Mutating a nanobody against a CinA family protein

The surface our nanobody covers is mostly beta strand, with some adjoining loop, and it mixes hydrophobic side chains with polar and charged ones. It belongs to a CinA family protein from Pseudomonadota, of which this sequence may be a single domain. All structures and outcomes here come from computation, and no binding has been measured.

Target: MLKKNKIKVAVAESCTGGLISYNLTKISGASKYFMTGIVSYSNKSKIELLKVRQRTLTKYGSVSPETCKEMCKNLLKITKSNIAISVTGVAGPDGGTKKKPIGLVYIGICSKKNLEIIKFNFNKKDSIIKKKLFPHISRGID

Starting nanobody: DVQLQASGGGSVQAGGSLRLSCVASQNIGDFIIMGWYRQVPGSQRERVALILFPLTPFAGSVEGRFTISRDNAKNSIYLQMNNLKPEDSAVYYCRARNRNPYWGQGTQVTVSS

This is the structural model for those sequences.
């Protein structure tokens, strides 16, 4: 897929802590398609590394389709990649609210012409979210 | 010029099982995301299950009854549907995306009481 078409991929992570980047880099020949993985765990790092607007974080929060969109669109521009992926969510065990419960995750996928934001409502716990996203890795690390 | 061919639909009684197949015209490793959607007449397509490369298939499954899988050698993804209910009746579509999204033609699933 990615190797044949010279497609370059960049990833901006938050709640996944680098796990997406790890999976991409453990595949043989990863250097042909994988450019950058950024773990922007704090709001400050989202602003400074990914140029997410303070206003977006203030108005919508770090776990929102708006923040997820800025993370991947800005990453695409910063890295000059062909596809950027962003992930932000409430992994727990703390930090959930009624409006943004533990298990809420947004994944952004963008290219020059196309943007998609995918919302997931995983059922609860920190380990459940990682198992739902990365079940083959969770068995060895959890 | 991506072609996705979905098959395996049909009629079954409630409680039965079906396995949908989707064969891609090019290497399925060329896609960052693949998955299954379904649509009943008069509604928008709804997401059933996704695989996000390089992740293991994760089923956003309907009540845990559906499992998505991938076979790189056969250039295919599958949807195993168990314990089918009448409300699962729909046209099921395969989708793949790299820079752009691509849709397969649908396959009809009909579950009778």

Numbering runs sequentially along each chain, without an antibody scheme, and mutations are always in the binder. Each mutant is compared with the working design, the best so far. We begin with the starting nanobody, whose three binding loops, CDR1, CDR2 and CDR3, all touch the target.

The combination of G29S in CDR1 with F53L and T56I in CDR2 is predicted to be neutral. Binder position 29 grazes target Leu2 either way, and position 53 gives up only a faint contact with target Leu24. Binder Ile56 leaves target Pro135 and His136 for Leu133, apparently an even exchange. The starting nanobody remains the working design.

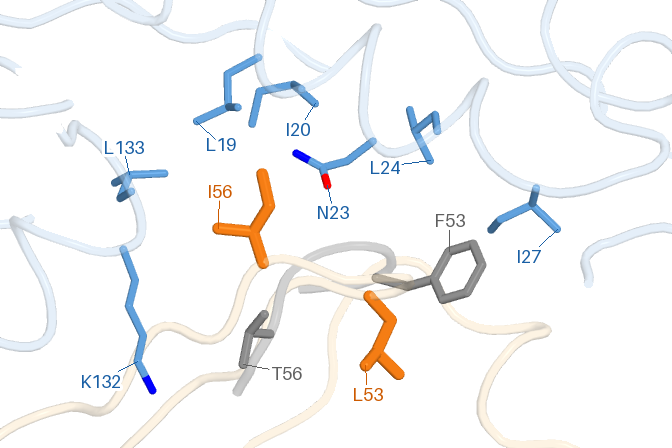
T56I and F53L near target Leu24 and Leu133, with old side chains gray, new ones orange and target residues blue. In every panel, a dashed line is a polar contact in that particular model; the text counts only contacts that most of the models share.

With I28V in CDR1 and P101M in CDR3, the ranking is about the same. Binder position 28 has no lasting contact with either side chain, while position 101 swaps a light touch on target Asn114 for one on Glu116. Neither mutation is kept.

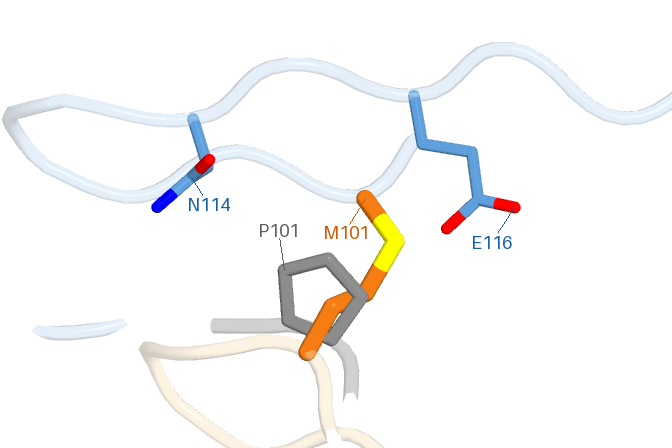
P101M beside target Asn114 and Glu116.

P57K in CDR2 together with P101I in CDR3 is predicted to be beneficial. Proline has no hydrogen bond donor, whereas binder Lys57 hydrogen bonds to the backbone of target Lys119. Binder Ile101 rests against target Asn114, which the proline only brushed. The pose shifts as well: binder Leu55 settles on target Phe120 and Phe122, and framework Arg47 forms a salt bridge with target Glu116. We cannot divide the credit, and both mutations enter the working design.

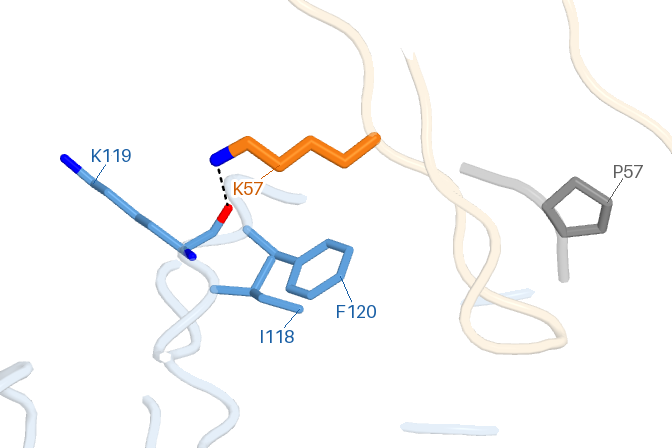
P57K near target Ile118, Lys119 and Phe120, with the old binder overlaid on the new pose.

The mutant with I32L in CDR1 and R97E in CDR3 ranks far lower. Binder Arg97 lies against target Ile109, hydrogen bonds to Ser111 and the Asn114 backbone, and pairs with Glu116. Glu97 holds on only to target Asn114 and brings a negative charge close to Glu116. Repulsion is a plausible cause, although binder Leu32 also moves from target Ile83 to Ile85.

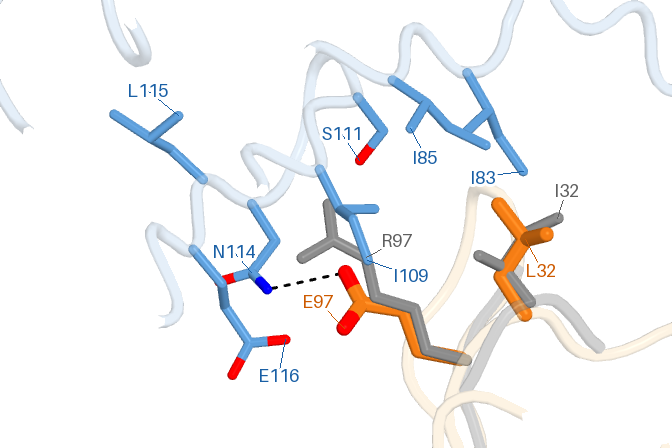
R97E and I32L among target Ile83, Ile85, Ile109, Asn114 and Glu116.

For I32V in CDR1 with R99V and N100D in CDR3, the predicted effect is positive. Binder Val32 keeps the isoleucine's contacts with target Ile83 and Ile109, and Asp100 gains only a light touch on target Asn114. Position 99 changes most. The arginine meets target Ile83 and makes a backbone hydrogen bond to Ser111; valine does the same while adding packing with Ile7 and Asn82 and a backbone bond to Asn114. A compact hydrophobic residue probably suits these isoleucines, though its effect is not isolated. All three mutations join the working design.

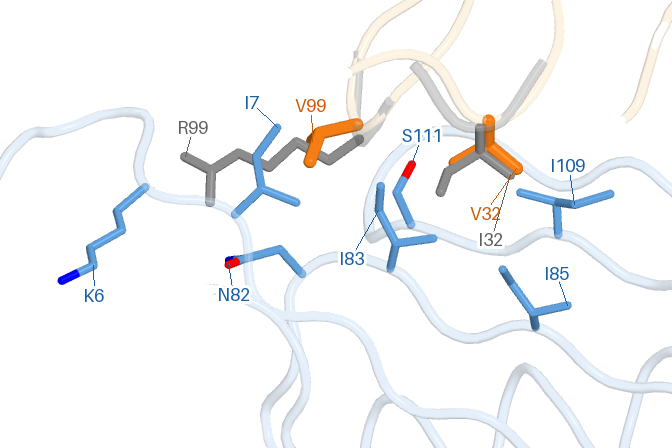
R99V and I32V near target Ile7, Asn82, Ile83 and Ile109.

Combining L52Y and T56I in CDR2 with R95N in CDR3 is predicted to be strongly deleterious. The model cannot place this mutant reliably, so we can only ask what is at stake. Binder Leu52 normally sits against target Ile107 and Phe120, where tyrosine may be too bulky, and Arg95 forms a salt bridge with target Glu116 that asparagine cannot. Binder Thr56 merely skims target Phe120.

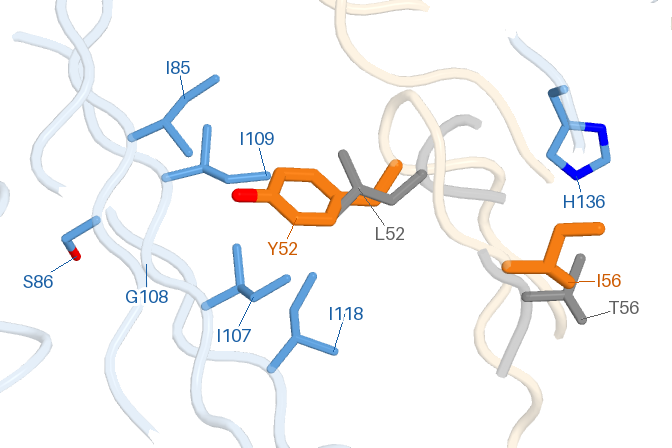
L52Y and T56I with target Ile85, Ile107, Ile109 and His136.

With I33F in CDR1 and L52I and L55V in CDR2, the modelled interface deteriorates sharply. Binder Phe33 keeps target Ile109 and adds Ile118, and Val55 keeps target Phe120 and Phe122 and adds Leu133. Binder Ile52, however, loses target Ile107 and only brushes Ile109, Ile118 and Phe120. All three replacements are hydrophobic, which suggests that shape matters here: isoleucine branches closer to the backbone than leucine and fills a different space.

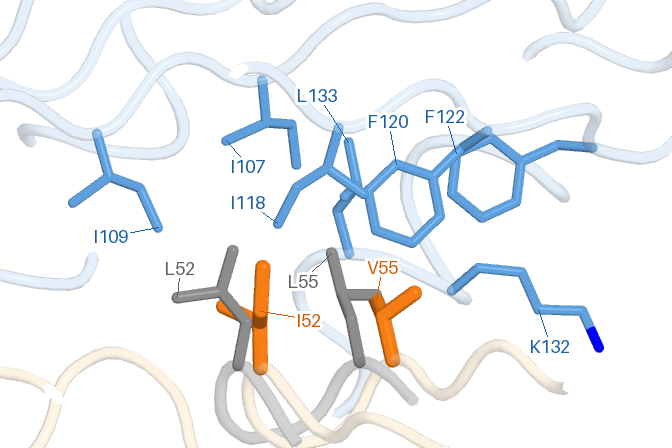
L55V and L52I near target Ile107, Ile118, Phe120 and Phe122.

A mutant carrying F53R, P54A and L55G, all in CDR2, ranks lower. Binder Arg53 reaches target Pro135 and His136, and Ala54 meets Phe120, where neither position had a steady partner. But binder Gly55 has no side chain to cover target Phe120 and Phe122. The pose shifts, separating binder Val32 and Val99 from target Ile83, and Leu52 from target Ile107. The new contacts seem a poor return for this lost packing.

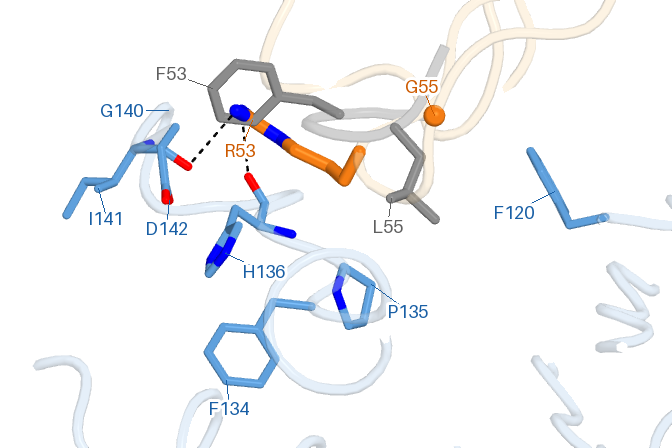
F53R and L55G near target Phe120, Pro135 and His136.

K57L in CDR2 with R95N in CDR3 makes the nanobody much less likely to bind, by the model. Binder Leu57 trades the hydrogen bond to the backbone of target Lys119 for packing against Ile107 and Phe120, and Asn95 loses the salt bridge to target Glu116. The pose moves, and binder Val32, Leu50 and Leu52 come away from target Ile109, Ile118 and Phe120, respectively. The two polar links may help hold the binder in register.

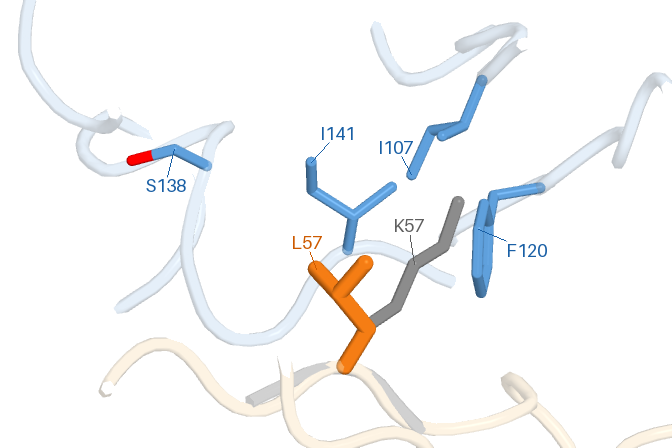
K57L near target Ile107 and Phe120, with the old binder superposed on the new pose.

The predicted effect of I33N in CDR1 with V99F in CDR3 is strongly negative. Binder Asn33 hydrogen bonds to target Glu116 but abandons the isoleucine's packing against Ile109. Binder Phe99 still meets target Ile7 and Ile83, yet loses Asn82 and the backbone bond to Asn114. Either a polar group beside a hydrophobic patch or an oversized ring could be responsible.

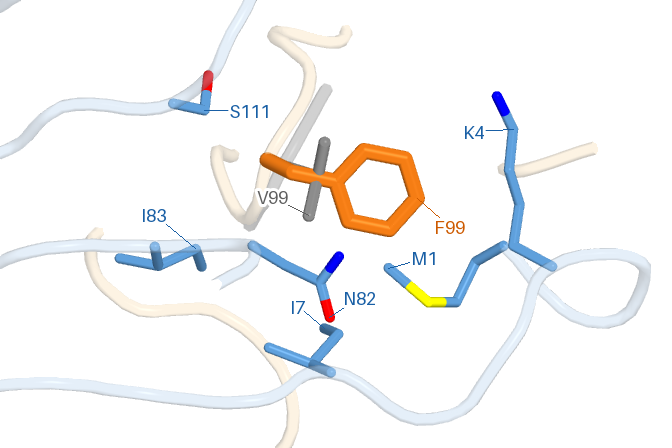
V99F beside target Ile7, Asn82, Ile83 and Ser111.

N98M and I101Q, both in CDR3, are together predicted to be deleterious. Binder position 98 exchanges packing against target Ile7 for glancing contacts with Ile83 and Ser111, and Gln101 lets go of target Asn114. The effect spreads to CDR1, where binder Phe31 gains target Val9 and Tyr33 but Val32 loses target Ile83 and Ile109. Binder Leu52 also slips off target Phe120, so the cost may be partly indirect.

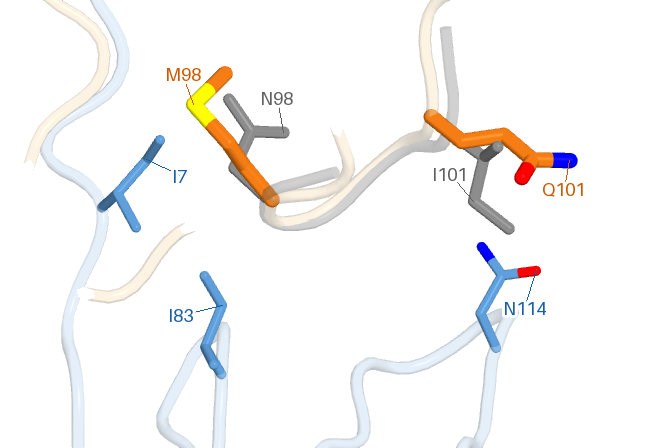
N98M and I101Q with target Ile7, Ile83 and Asn114.

T56I in CDR2 with N98G in CDR3 leaves the ranking essentially unchanged. Binder position 56 skims target Phe120 as before. Gly98 gives up target Ile7 for a faint touch on Ile83, and binder Val99 loses target Asn82 and its backbone bond to Asn114. These contacts appear dispensable here, so their loss alone is unlikely to explain the two preceding mutants. The working design stays as it is.

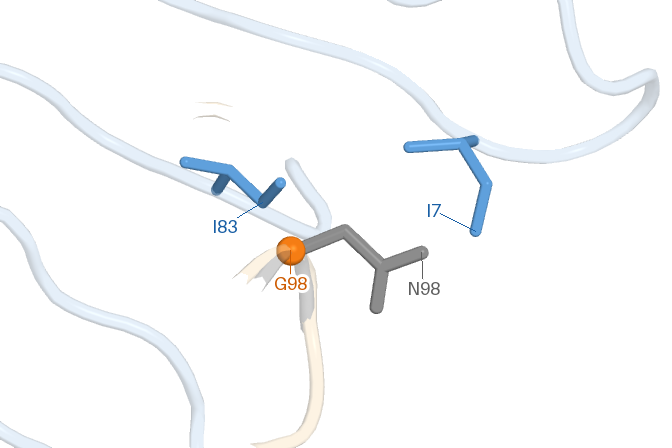
N98G near target Ile7 and Ile83.

The mutant with I33V in CDR1, P54Q in CDR2 and V99L in CDR3 is predicted to be neutral. Binder Val33 still lies against target Ile109, and Leu99 reproduces the valine's packing and backbone bonds, so both positions seem to accept a similar aliphatic residue. Binder Gln54 adds contacts with target Leu133 and Pro135 for no evident gain. Nothing is carried forward.

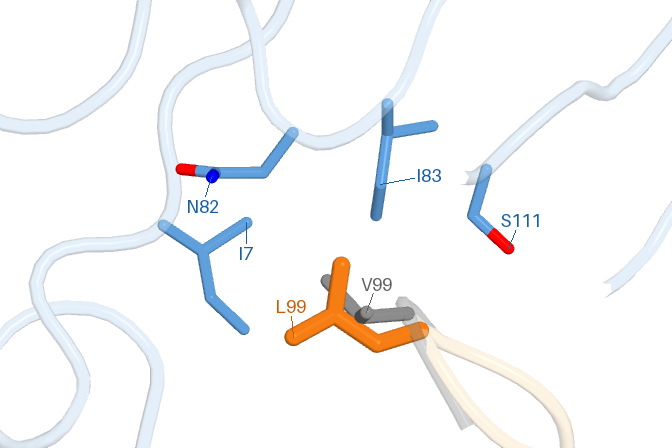
V99L among target Ile7, Asn82, Ile83 and Ser111.

R97T, N98D and V99T, all in CDR3, give a mutant that ranks about level with the working design, which stays. Binder Thr97 loses the arginine's whole network and only grazes target Glu116. Thr99 keeps target Asn82, Ile83 and the backbone bond to Ser111, but loses Ile7. Meanwhile binder Asp98 leaves target Ile7 for a salt bridge with Lys4, and binder Asp100 forms one with target Lys113, perhaps in compensation. Arg97 is thus replaceable in this setting, suggesting that the R97E mutant suffers from more than the missing arginine.

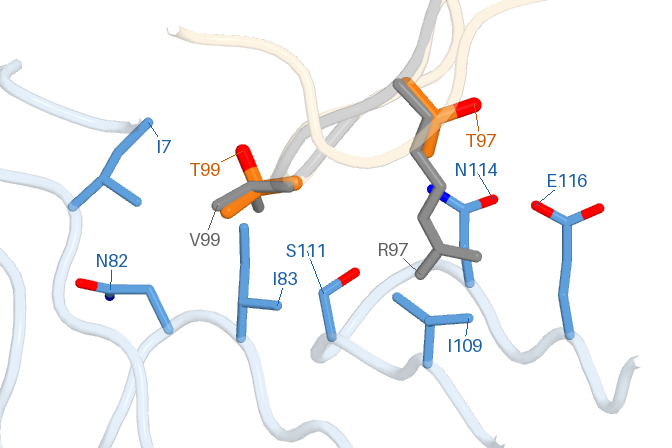
V99T and R97T near target Ile83, Ser111, Asn114 and Glu116.

When L52A and L55F are made in CDR2, the modelled interface deteriorates. Binder Ala52 is too short to reach target Ile107 and Phe120. The larger Phe55 covers both, along with target Phe122 and Ile20, while in CDR3 binder Ile101 loses target Asn114. Added bulk at one position apparently does not make up for its removal at another.

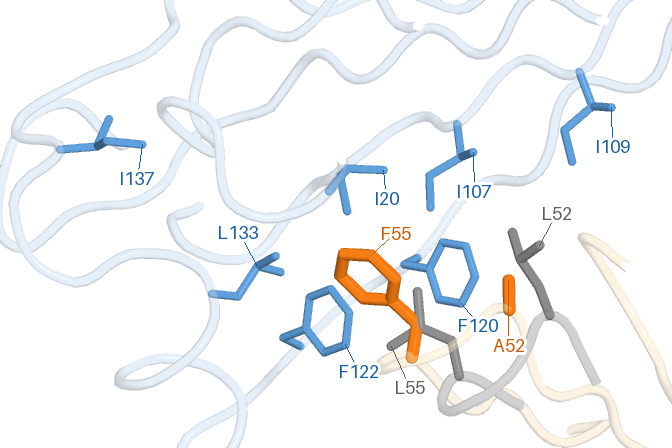
L55F and L52A near target Ile20, Ile107, Phe120 and Phe122.

V32P in CDR1 with L50R in CDR2 has a negative predicted effect. Binder Arg50 keeps the leucine's contact with target Ile118 and adds a salt bridge to Glu116. Binder Pro32, though, only brushes target Ile83 and Ile109, where valine sits firmly. Binder Arg97 also loses target Ile109 and Ser111, and Leu52 loses target Phe120. Proline may distort its loop, or another arginine may crowd the region around the glutamate.

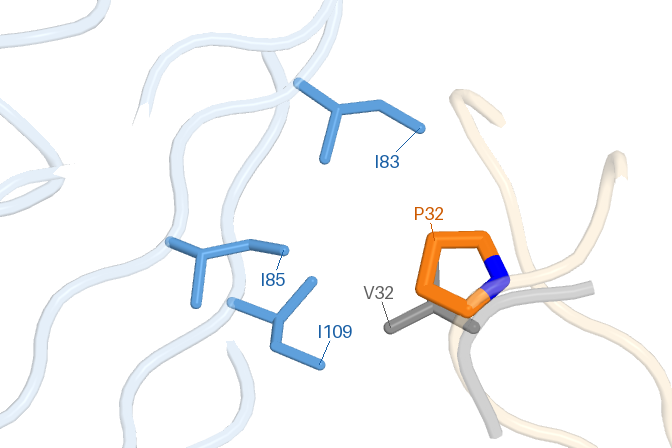
V32P beside target Ile83, Ile85 and Ile109.

The CDR3 pair R95N and V99M is less likely to bind, by the model. Binder Met99 preserves the valine's contacts, whereas Asn95 loses the salt bridge to target Glu116, and nearby Arg97 comes away from target Ile109 and Ser111. R95N is the likelier cause: every mutant containing it ranks lower, although it never appears alone.

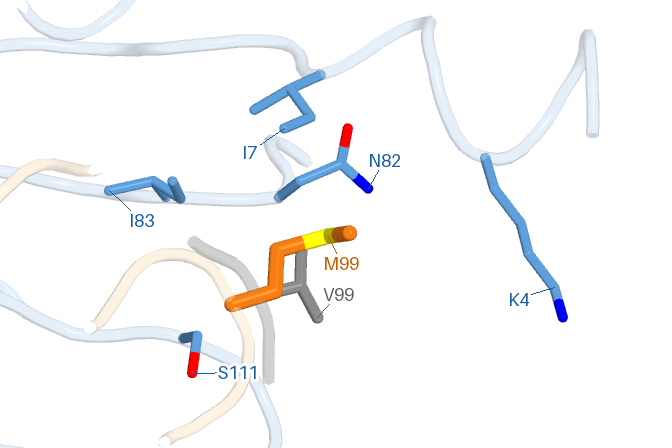
V99M near target Ile7, Asn82, Ile83 and Ser111.

The best design overall therefore carries I32V, P57K, R99V, N100D and P101I. It ranks far higher than the starting nanobody, and its predicted interface is moderately confident.

Final nanobody: DVQLQASGGGSVQAGGSLRLSCVASQNIGDFVIMGWYRQVPGSQRERVALILFPLTKFAGSVEGRFTISRDNAKNSIYLQMNNLKPEDSAVYYCRARNVDIYWGQGTQVTVSS

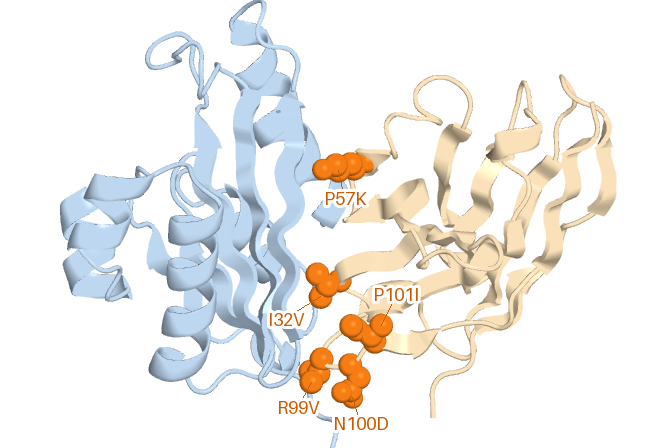
The final complex, with the target pale blue, the binder pale orange and side chains that differ from the start as orange spheres.

For this target, the predictions favor closely fitting aliphatic side chains over the hydrophobic strands. Binder Val32 and isoleucine or valine at 33 cover target Ile83 and Ile109, while binder Leu50, Leu52 and Leu55 cover target Ile107, Ile118, Phe120 and Phe122. Binder position 99 suits valine, and tolerates leucine or threonine, beside target Asn82 and Ile83, with its backbone bonded to Ser111. Binder Ile101 rests on target Asn114.

The favored polar links are binder Lys57 to the backbone of target Lys119, and binder arginines, especially Arg95, to target Glu116, which Arg47 and Arg97 also engage. Binder positions 53, 54, 56 and 98 look more permissive. Since the mutations come in groups, the warnings remain inferences: the predictions disfavor an acid facing target Glu116 and, in the binder, losing Arg95, reshaping Leu52 or Leu55, proline at 32, asparagine at 33, and aromatic rings at 33 or 99.